The target is a TPM domain-containing protein from Candidatus Marinimicrobia.

Target sequence: MAHEMFGREDLDDIRFAIKSFERRTSGEIVVSFNKSSAGQPYKTARRIFTKNSLHRTAERNATLIVLFPDEKKFAVIGDEGIHTKVPQNFWDEVVAEMATQFQKGKMAEGLIGGINRLGEVLAQYFPHREDDKNELGDEIRFGDDSESKE

Starting minibinder sequence: MRRREIRIFGYLYEARILSAASNDDDPDIIEIYFELLSPNGSLRVVLAIRKRTNRRLYAIFLYEWDR

Computed backbone of the complex, before any changes:
């Protein structure tokens, strides 16, 4: 699915944006590309969110972006920990910015912009917590490139 | 179809409530479907609430970019 829509350079840029997100915040992000919502985009997005255990972060701060490019729809799920901290119109603005780029056929740019905007804001409220000034210790990182191949 | 001011995560929005339904997987979760009315147009949103505690859970923001 994703490789049919994006060139190799675009996929690398998206992966870089996801990695940058994960380095800046304790929040997790998953990006999913789906051919069809089967007429139930809300249920499809919920299923993906649960299947990836995104509701199980300690701070309830995971985000899912699901694209249905053939249907020209996308969904964003934010967990409860995010909603009480971000500005009132945060989701409206992120969604509108992504949609503007998608309307121009700029799918990779819209997705990268959304990921970067989410990371910028979430870093203020949920900074990445690997910084331990008194120890040269192992960092435990949880997170994958959220682009699924299966 | 009535516009209402609705509070989402502590913030007040002008919204239109479309429907409500229990979550298929957890009947203690009710999902409220509404349309946010904002300067950027309208955005379709699901807000999930735990019935027993009235706690707000996840939200789903859905947008269709070809209008």
């Amino acid at each position: 699915m994703a490789h049919e829509m994006f060139g190799r350079e675009d996929l690398d840029d998206i992966r870089f944006a996801i990695k940058s997100f994960e380095r800046r915040t304790s929040g997790e992000i998953v990006v999913s590309f789906n051919k069809s919502s089967a007429g139930q985009p809300y249920k499809t997005a919920r299923r993906i969110f649960t299947k990836n255990s995104l509701h199980r972060t300690a701070e309830r701060n995971a985000t899912l972006i699901v694209l249905f490019p053939d249907e020209k729809k996308f969904a964003v799920i934010g967990d409860e920990g995010i909603h009480t901290k971000v500005p009132q119109n945060f989701w409206d603005e992120v969604v509108a910015e992504m949609a503007t780029q998608f309307q121009k056929g700029k799918m990779a740019e819209g997705l990268i912009g959304g990921i970067n905007r989410l990371g910028e804001v979430l870093a203020q409220y949920f900074p990445h917590r690997e910084d331990d000034k008194n120890e040269l210790g192992d960092e435990i990182r949880f997170g994958d490139d959220s682009e699924s191949k299966e | 179809m009535r516009r209402r001011e609705i509070r989402i995560f502590g913030y007040l929005y002008e919204a239109r409530i479309l429907s409500a339904a229990s979550n298929d997987d957890d009947p203690d979760i009710i999902e409220i479907y509404f349309e946010l009315l904002s300067p950027n147009g309208s955005l379709r949103v699901v807000l999930a609430i735990r019935k027993r505690t009235n706690r707000r859970l996840y939200a789903i923001f859905l947008y269709e970019w070809d209008r």

All structures and shifts in binding described here are computed predictions, and none has been checked by experiment.

## Design 1: Strands 2 and 4

What does Leu12Lys + Val46Ala do to the starting binder?

The pair is predicted to improve binding, and this design becomes the parent, the one on which further changes are made and judged. Binder Ala46, on strand 4, rests against target Tyr42 as valine does, but with less bulk. Position 12, on strand 2, has no stable target contact with either side chain. A better fit at Tyr42 is plausible, though neither change is tested alone.

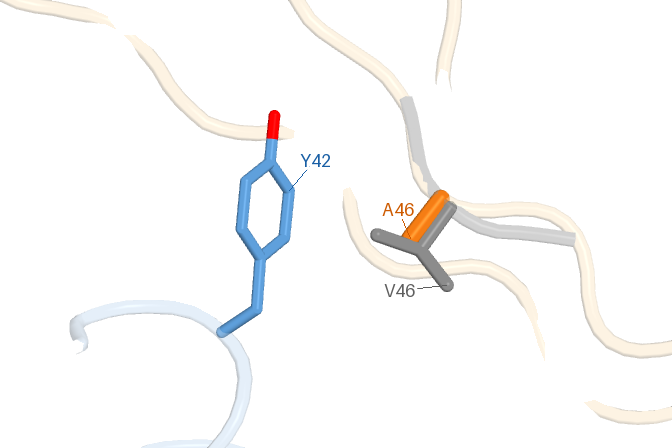
Val46Ala beside target Tyr42, with the old side chain in gray, the new one in orange and the target in blue. Each close-up shows one of several predicted models, with close polar atoms joined by dashes; some don't hold up in repeat predictions, and the text doesn't count them.

## Design 2: An aromatic ring on strand 5

How does the binder fare with Arg55Leu + Ile60Phe?

These changes are predicted to impair binding severely, so the parent stays. In the parent, binder Arg55 forms a salt bridge with target Glu80, and Ile60 nestles against target Tyr42 and Ile77. Leucine cannot make that bridge and phenylalanine may be too bulky, but the new complex cannot be modelled reliably, so both explanations are tentative.

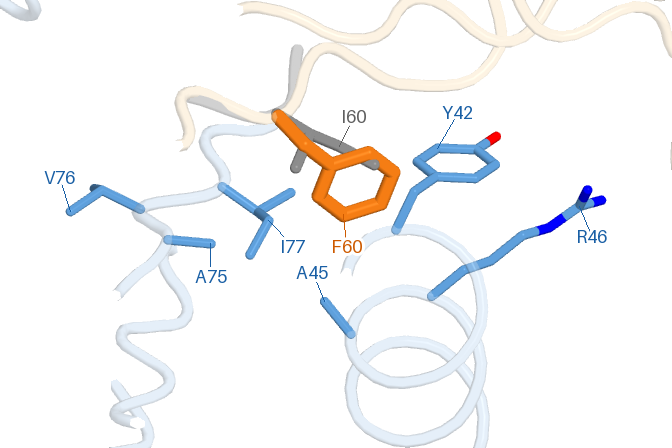
Ile60Phe among target residues including Tyr42, Arg46 and Ile77.

## Design 3: Methionine on strand 5

What if the pair is Arg55Leu + Ile60Met?

This is predicted to destabilize the complex greatly and is dropped. Binder Met60 keeps the contacts with target Tyr42 and Ile77 and adds target Arg46, while Leu55 loses hold of target Glu80. The missing salt bridge is a suspect in both designs carrying Arg55Leu, although both also replace Ile60.

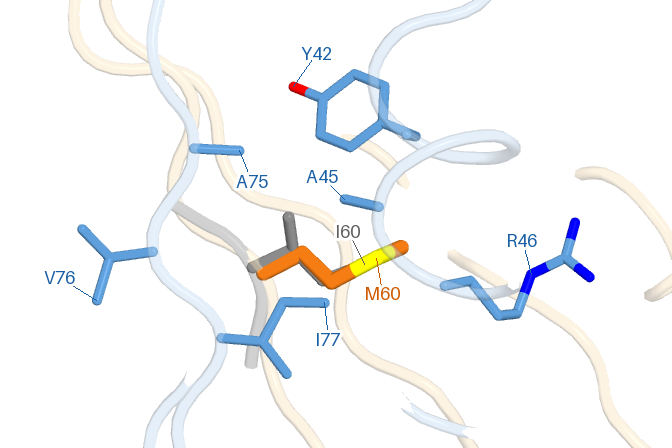
Ile60Met with nearby target residues, including Tyr42, Arg46 and Ile77.

## Design 4: Glutamine on strand 4

What follows from Ala46Gln alone?

It is predicted to diminish binding, and alanine stays. Both binder residues touch target Tyr42, so the contacts do not explain the difference. Together with the earlier valine comparison, the result suggests that this spot suits a small side chain.

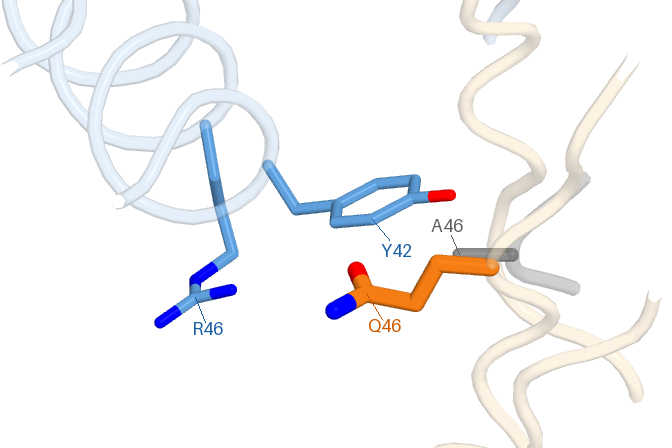
Ala46Gln near target Tyr42 and Arg46.

## Design 5: Aspartate on strand 3

How does Tyr33Asp affect the complex?

The change is predicted to destabilize it markedly and is not kept. Binder residue 33 still meets target Tyr42, and binder Arg44 and Val45 even gain contacts with that tyrosine. A short, charged aspartate is probably a poor substitute for a broad aromatic surface beside the target's ring.

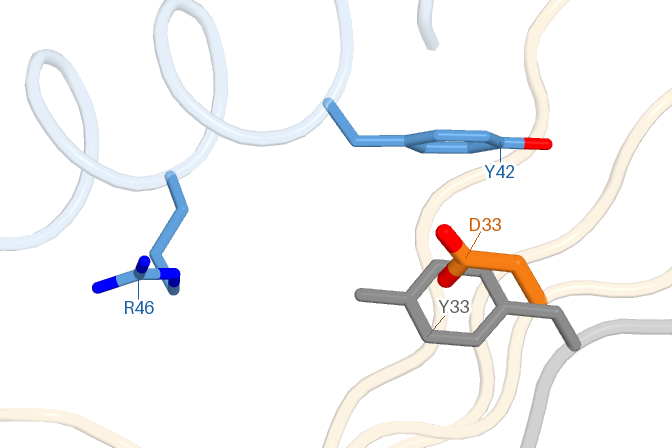
Tyr33Asp alongside target Tyr42 and Arg46.

## Design 6: Glutamine on strand 2

Which way does Tyr11Gln move binding?

It is predicted to impair binding, so tyrosine remains. Binder Tyr11 lies against target Gln88, which the new glutamine only grazes. Elsewhere, binder Asn40 loses contact with target Ala96. The rigid ring likely offers a packing surface that a flexible amide side chain cannot match.

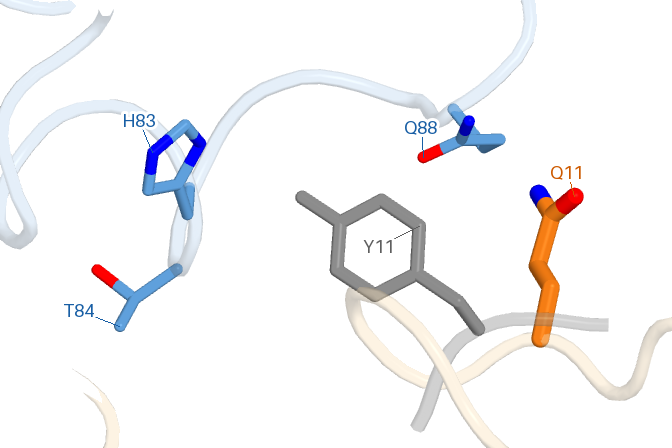
Tyr11Gln with target His83, Thr84 and Gln88.

## Design 7: Alanine on strand 5

What is the effect of Tyr58Ala?

This change is predicted to diminish binding and is set aside. Binder Tyr58 leans on target Arg46, whereas alanine touches target Phe49 and Asp79. Binder Tyr11 and Tyr13 gain hydrogen bonds to the target backbone, but these apparently do not make up for the ring. Aromatic faces are generally good partners for arginine.

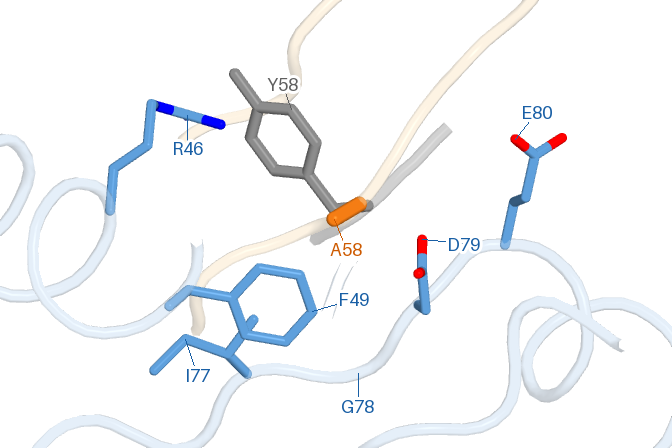
Tyr58Ala amid target residues including Arg46, Phe49 and Asp79.

## Design 8: Two positions on strand 4

What happens with Leu43Ala + Ala46Arg?

Together they are predicted to impair binding sharply, leaving the parent in place. Shortening binder Leu43 removes its faint contacts with target Asp92 and Val95. The binder's new arginine still touches target Tyr42 but sits close to the target's own Arg46. Charge repulsion and crowding are likely, though the loss of leucine may contribute.

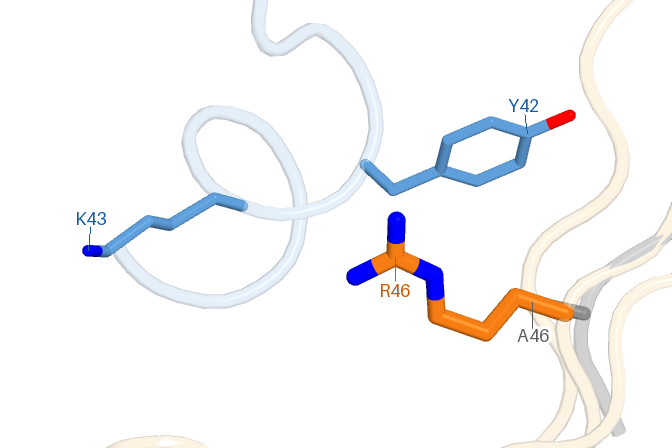
Ala46Arg next to target Tyr42 and Lys43.

## Design 9: Strand 5 and the tail

How does Leu57Val + Asp66Thr compare with the parent?

It is predicted to destabilize the complex and is discarded. Binder Leu57 only brushes target Glu80 and His83, while Val57 makes a backbone hydrogen bond with Glu80. In the tail, however, Thr66 loses aspartate's contact with target Lys72. Removing a negative charge beside that lysine may outweigh the gain, but the two effects cannot be separated here.

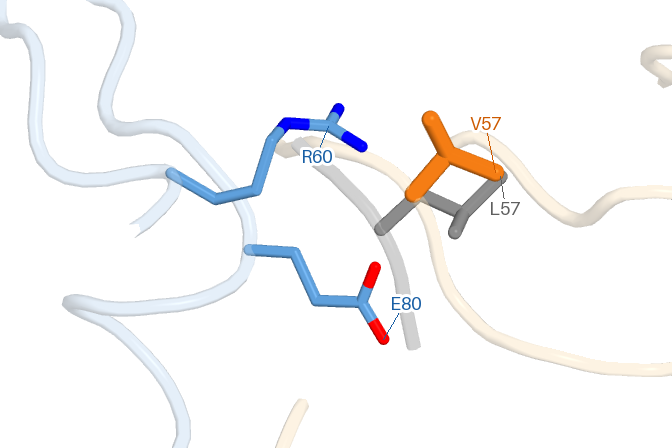
Leu57Val near target Arg60 and Glu80.

## Design 10: A pair of arginines

What comes of Asn40Arg + Leu47Arg?

The combination is predicted to diminish binding and is not carried forward. Binder loop residue 40 trades contact with target Ala96 for a salt bridge to target Asp92. On strand 4, binder Arg47 just reaches target His83, where leucine has no lasting contact. These contacts leave the decline unexplained, and they show that a new salt bridge guarantees nothing.

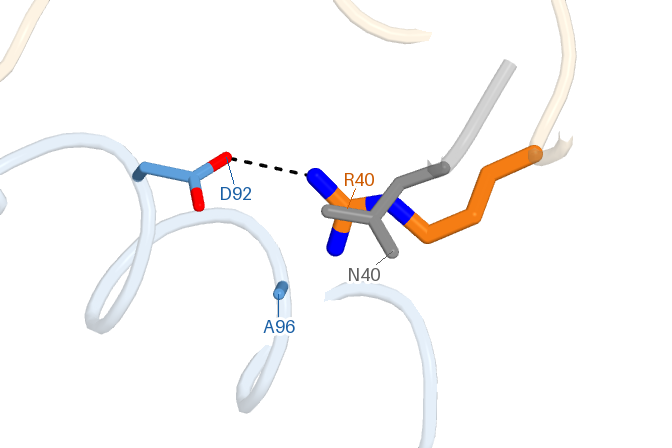
Asn40Arg beside target Asp92 and Ala96, with the old binder overlaid on the new pose.

## Design 11: An amide in the tail

What does Asp66Asn do by itself?

It is predicted to impair binding, so aspartate is retained. Binder Asn66 has nearly the same shape and still touches target Lys72, but it is neutral. Attraction to the lysine therefore seems to matter, which also fits the result with threonine.

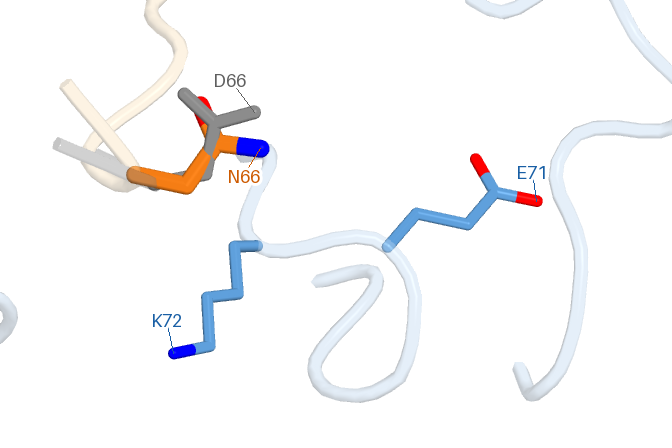
Asp66Asn with target Glu71 and Lys72.

## Design 12: An amide on strand 5

How does the complex respond to Tyr63Asn?

The change is predicted to stabilize it greatly, and this design becomes the parent. Binder Asn63 keeps the backbone hydrogen bond and packing with target Phe74, while giving up tyrosine's contacts with target Val95 and Ala99. Elsewhere, binder Tyr11 and Tyr13 settle against target Pro87 and Gln88, and binder Asn23 gains a hydrogen bond to target Arg46. Removing the large ring may let the whole binder seat better.

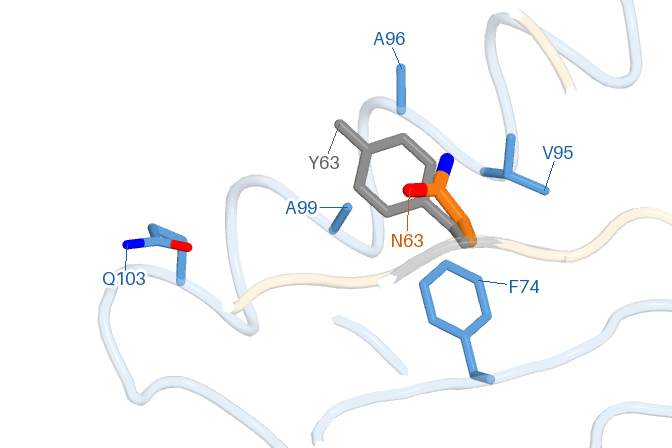
Tyr63Asn among target residues including Phe74, Val95 and Ala99.

## Design 13: Arginine in a loop

What does Ser38Arg do to this new parent?

It is predicted to diminish binding steeply and is rejected. Binder Ser38 hydrogen-bonds to target Asp92, and arginine replaces that bond with a salt bridge. Yet binder Lys12 and Asn40 lose backbone hydrogen bonds to target Gln88 and Asp92, and binder Pro39 parts from target Asn89. The long side chain probably pushes the loop out of position.

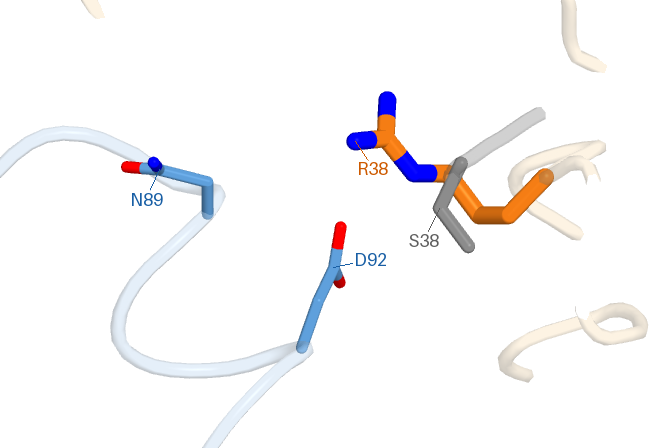
Ser38Arg close to target Asn89 and Asp92.

## Design 14: A loop and strand 5

What is the result of Ser38Val + Phe61Tyr?

The pair is predicted to boost binding, and both changes enter the parent. Binder Tyr61 preserves the backbone pairing with target Val76 and the contacts with target His83 and Trp91, while adding a hydrogen bond to His83. Compact Val38 stays against target Asp92 without serine's hydrogen bond, and binder Leu57 regains backbone pairing with target Glu80. The new hydroxyl is an appealing explanation, but either change could be responsible.

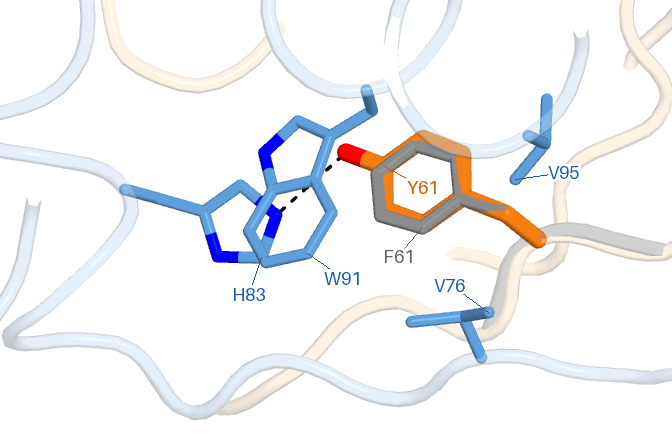
Phe61Tyr with target Val76, His83, Trp91 and Val95.

## Design 15: The acidic loop and strand 4

Where does Asp25Glu + Ala46Leu lead?

This design is predicted to destabilize the complex substantially, so the parent stands. Binder Asp25 forms salt bridges with target Arg46 and Arg47, but glutamate keeps only the latter, and binder Asn23 loses its hydrogen bond to target Arg46. Binder Leu46 still meets target Tyr42. Both the disturbed polar network and the extra bulk beside Tyr42 may contribute.

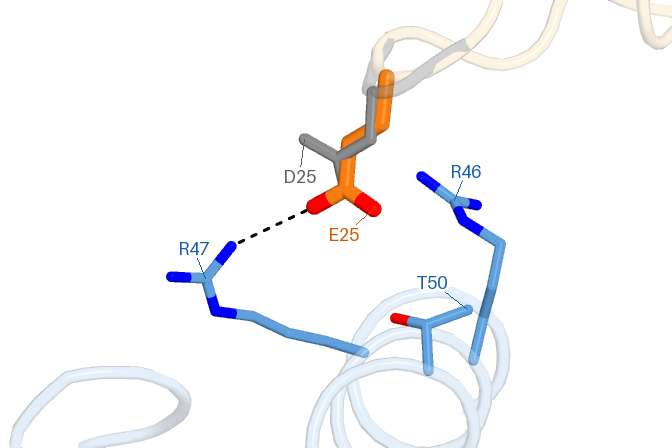
Asp25Glu near target Arg46, Arg47 and Thr50.

## Design 16: Strand 2 and a loop

How does Tyr13Phe + Asn40His turn out?

It is predicted to leave binding essentially unchanged, and the parent is kept. Binder Phe13 lies against target Gln88 as tyrosine does. Binder His40 preserves asparagine's hydrogen bonds to target Asp92 and its contact with Ala96, and also reaches target Glu93. Both changes seem tolerated, although opposing effects could cancel.

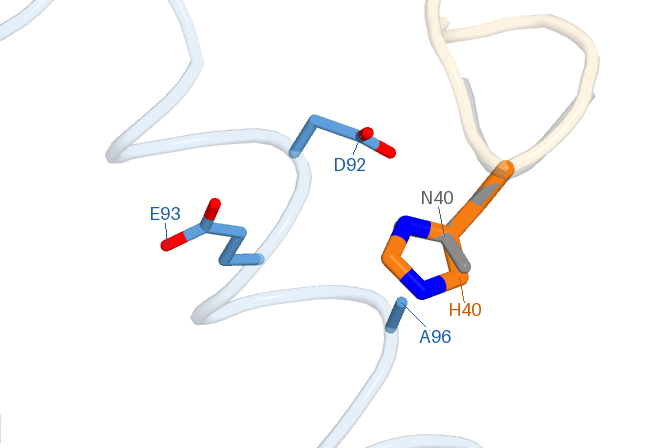
Asn40His alongside target Asp92, Glu93 and Ala96.

## What this target wants

The best design overall is design 14, which carries Leu12Lys + Ser38Val + Val46Ala + Phe61Tyr + Tyr63Asn. These changes are predicted to improve binding greatly over the start, and the interface is modelled with confidence.

Final sequence: MRRREIRIFGYKYEARILSAASNDDDPDIIEIYFELLVPNGSLRVALAIRKRTNRRLYAIYLNEWDR

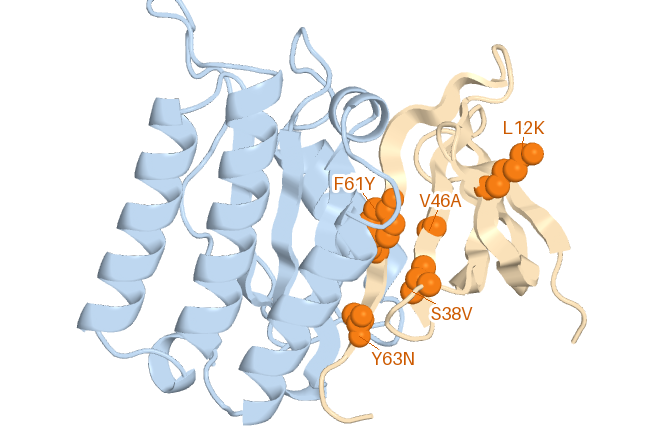
The final complex, with the target in pale blue, the binder in pale orange and side chains that differ from the start as orange spheres.

The predictions favor a binder whose strand 5 pairs with the target backbone from Phe74 to Glu80. Along it, Tyr58 and Ile60 cover target Arg46 and Ile77, Tyr61 offers a ring and a hydrogen bond to target His83, and position 63 does much better with asparagine than tyrosine. Binder Arg55 and Asp66 supply opposite charges to target Glu80 and Lys72. Binder Trp65, never varied, fills a site lined by target residues including Phe74, Phe102 and Met107.

Beyond that strand, the predictions favor aromatic Tyr33 and small Ala46 against target Tyr42, and aromatic Tyr11 against target Gln88. The best model also has binder Asp24 and Asp25 facing target Arg46 and Arg47, with a compact residue at binder position 38 and a hydrogen-bonding one at 40 beside target Asp92. The predictions argue against enlarging binder position 46, removing the rings at 11, 33 or 58, neutralizing 66, replacing 55 and 60 together, or gaining a salt bridge at 38 at the cost of the surrounding contacts.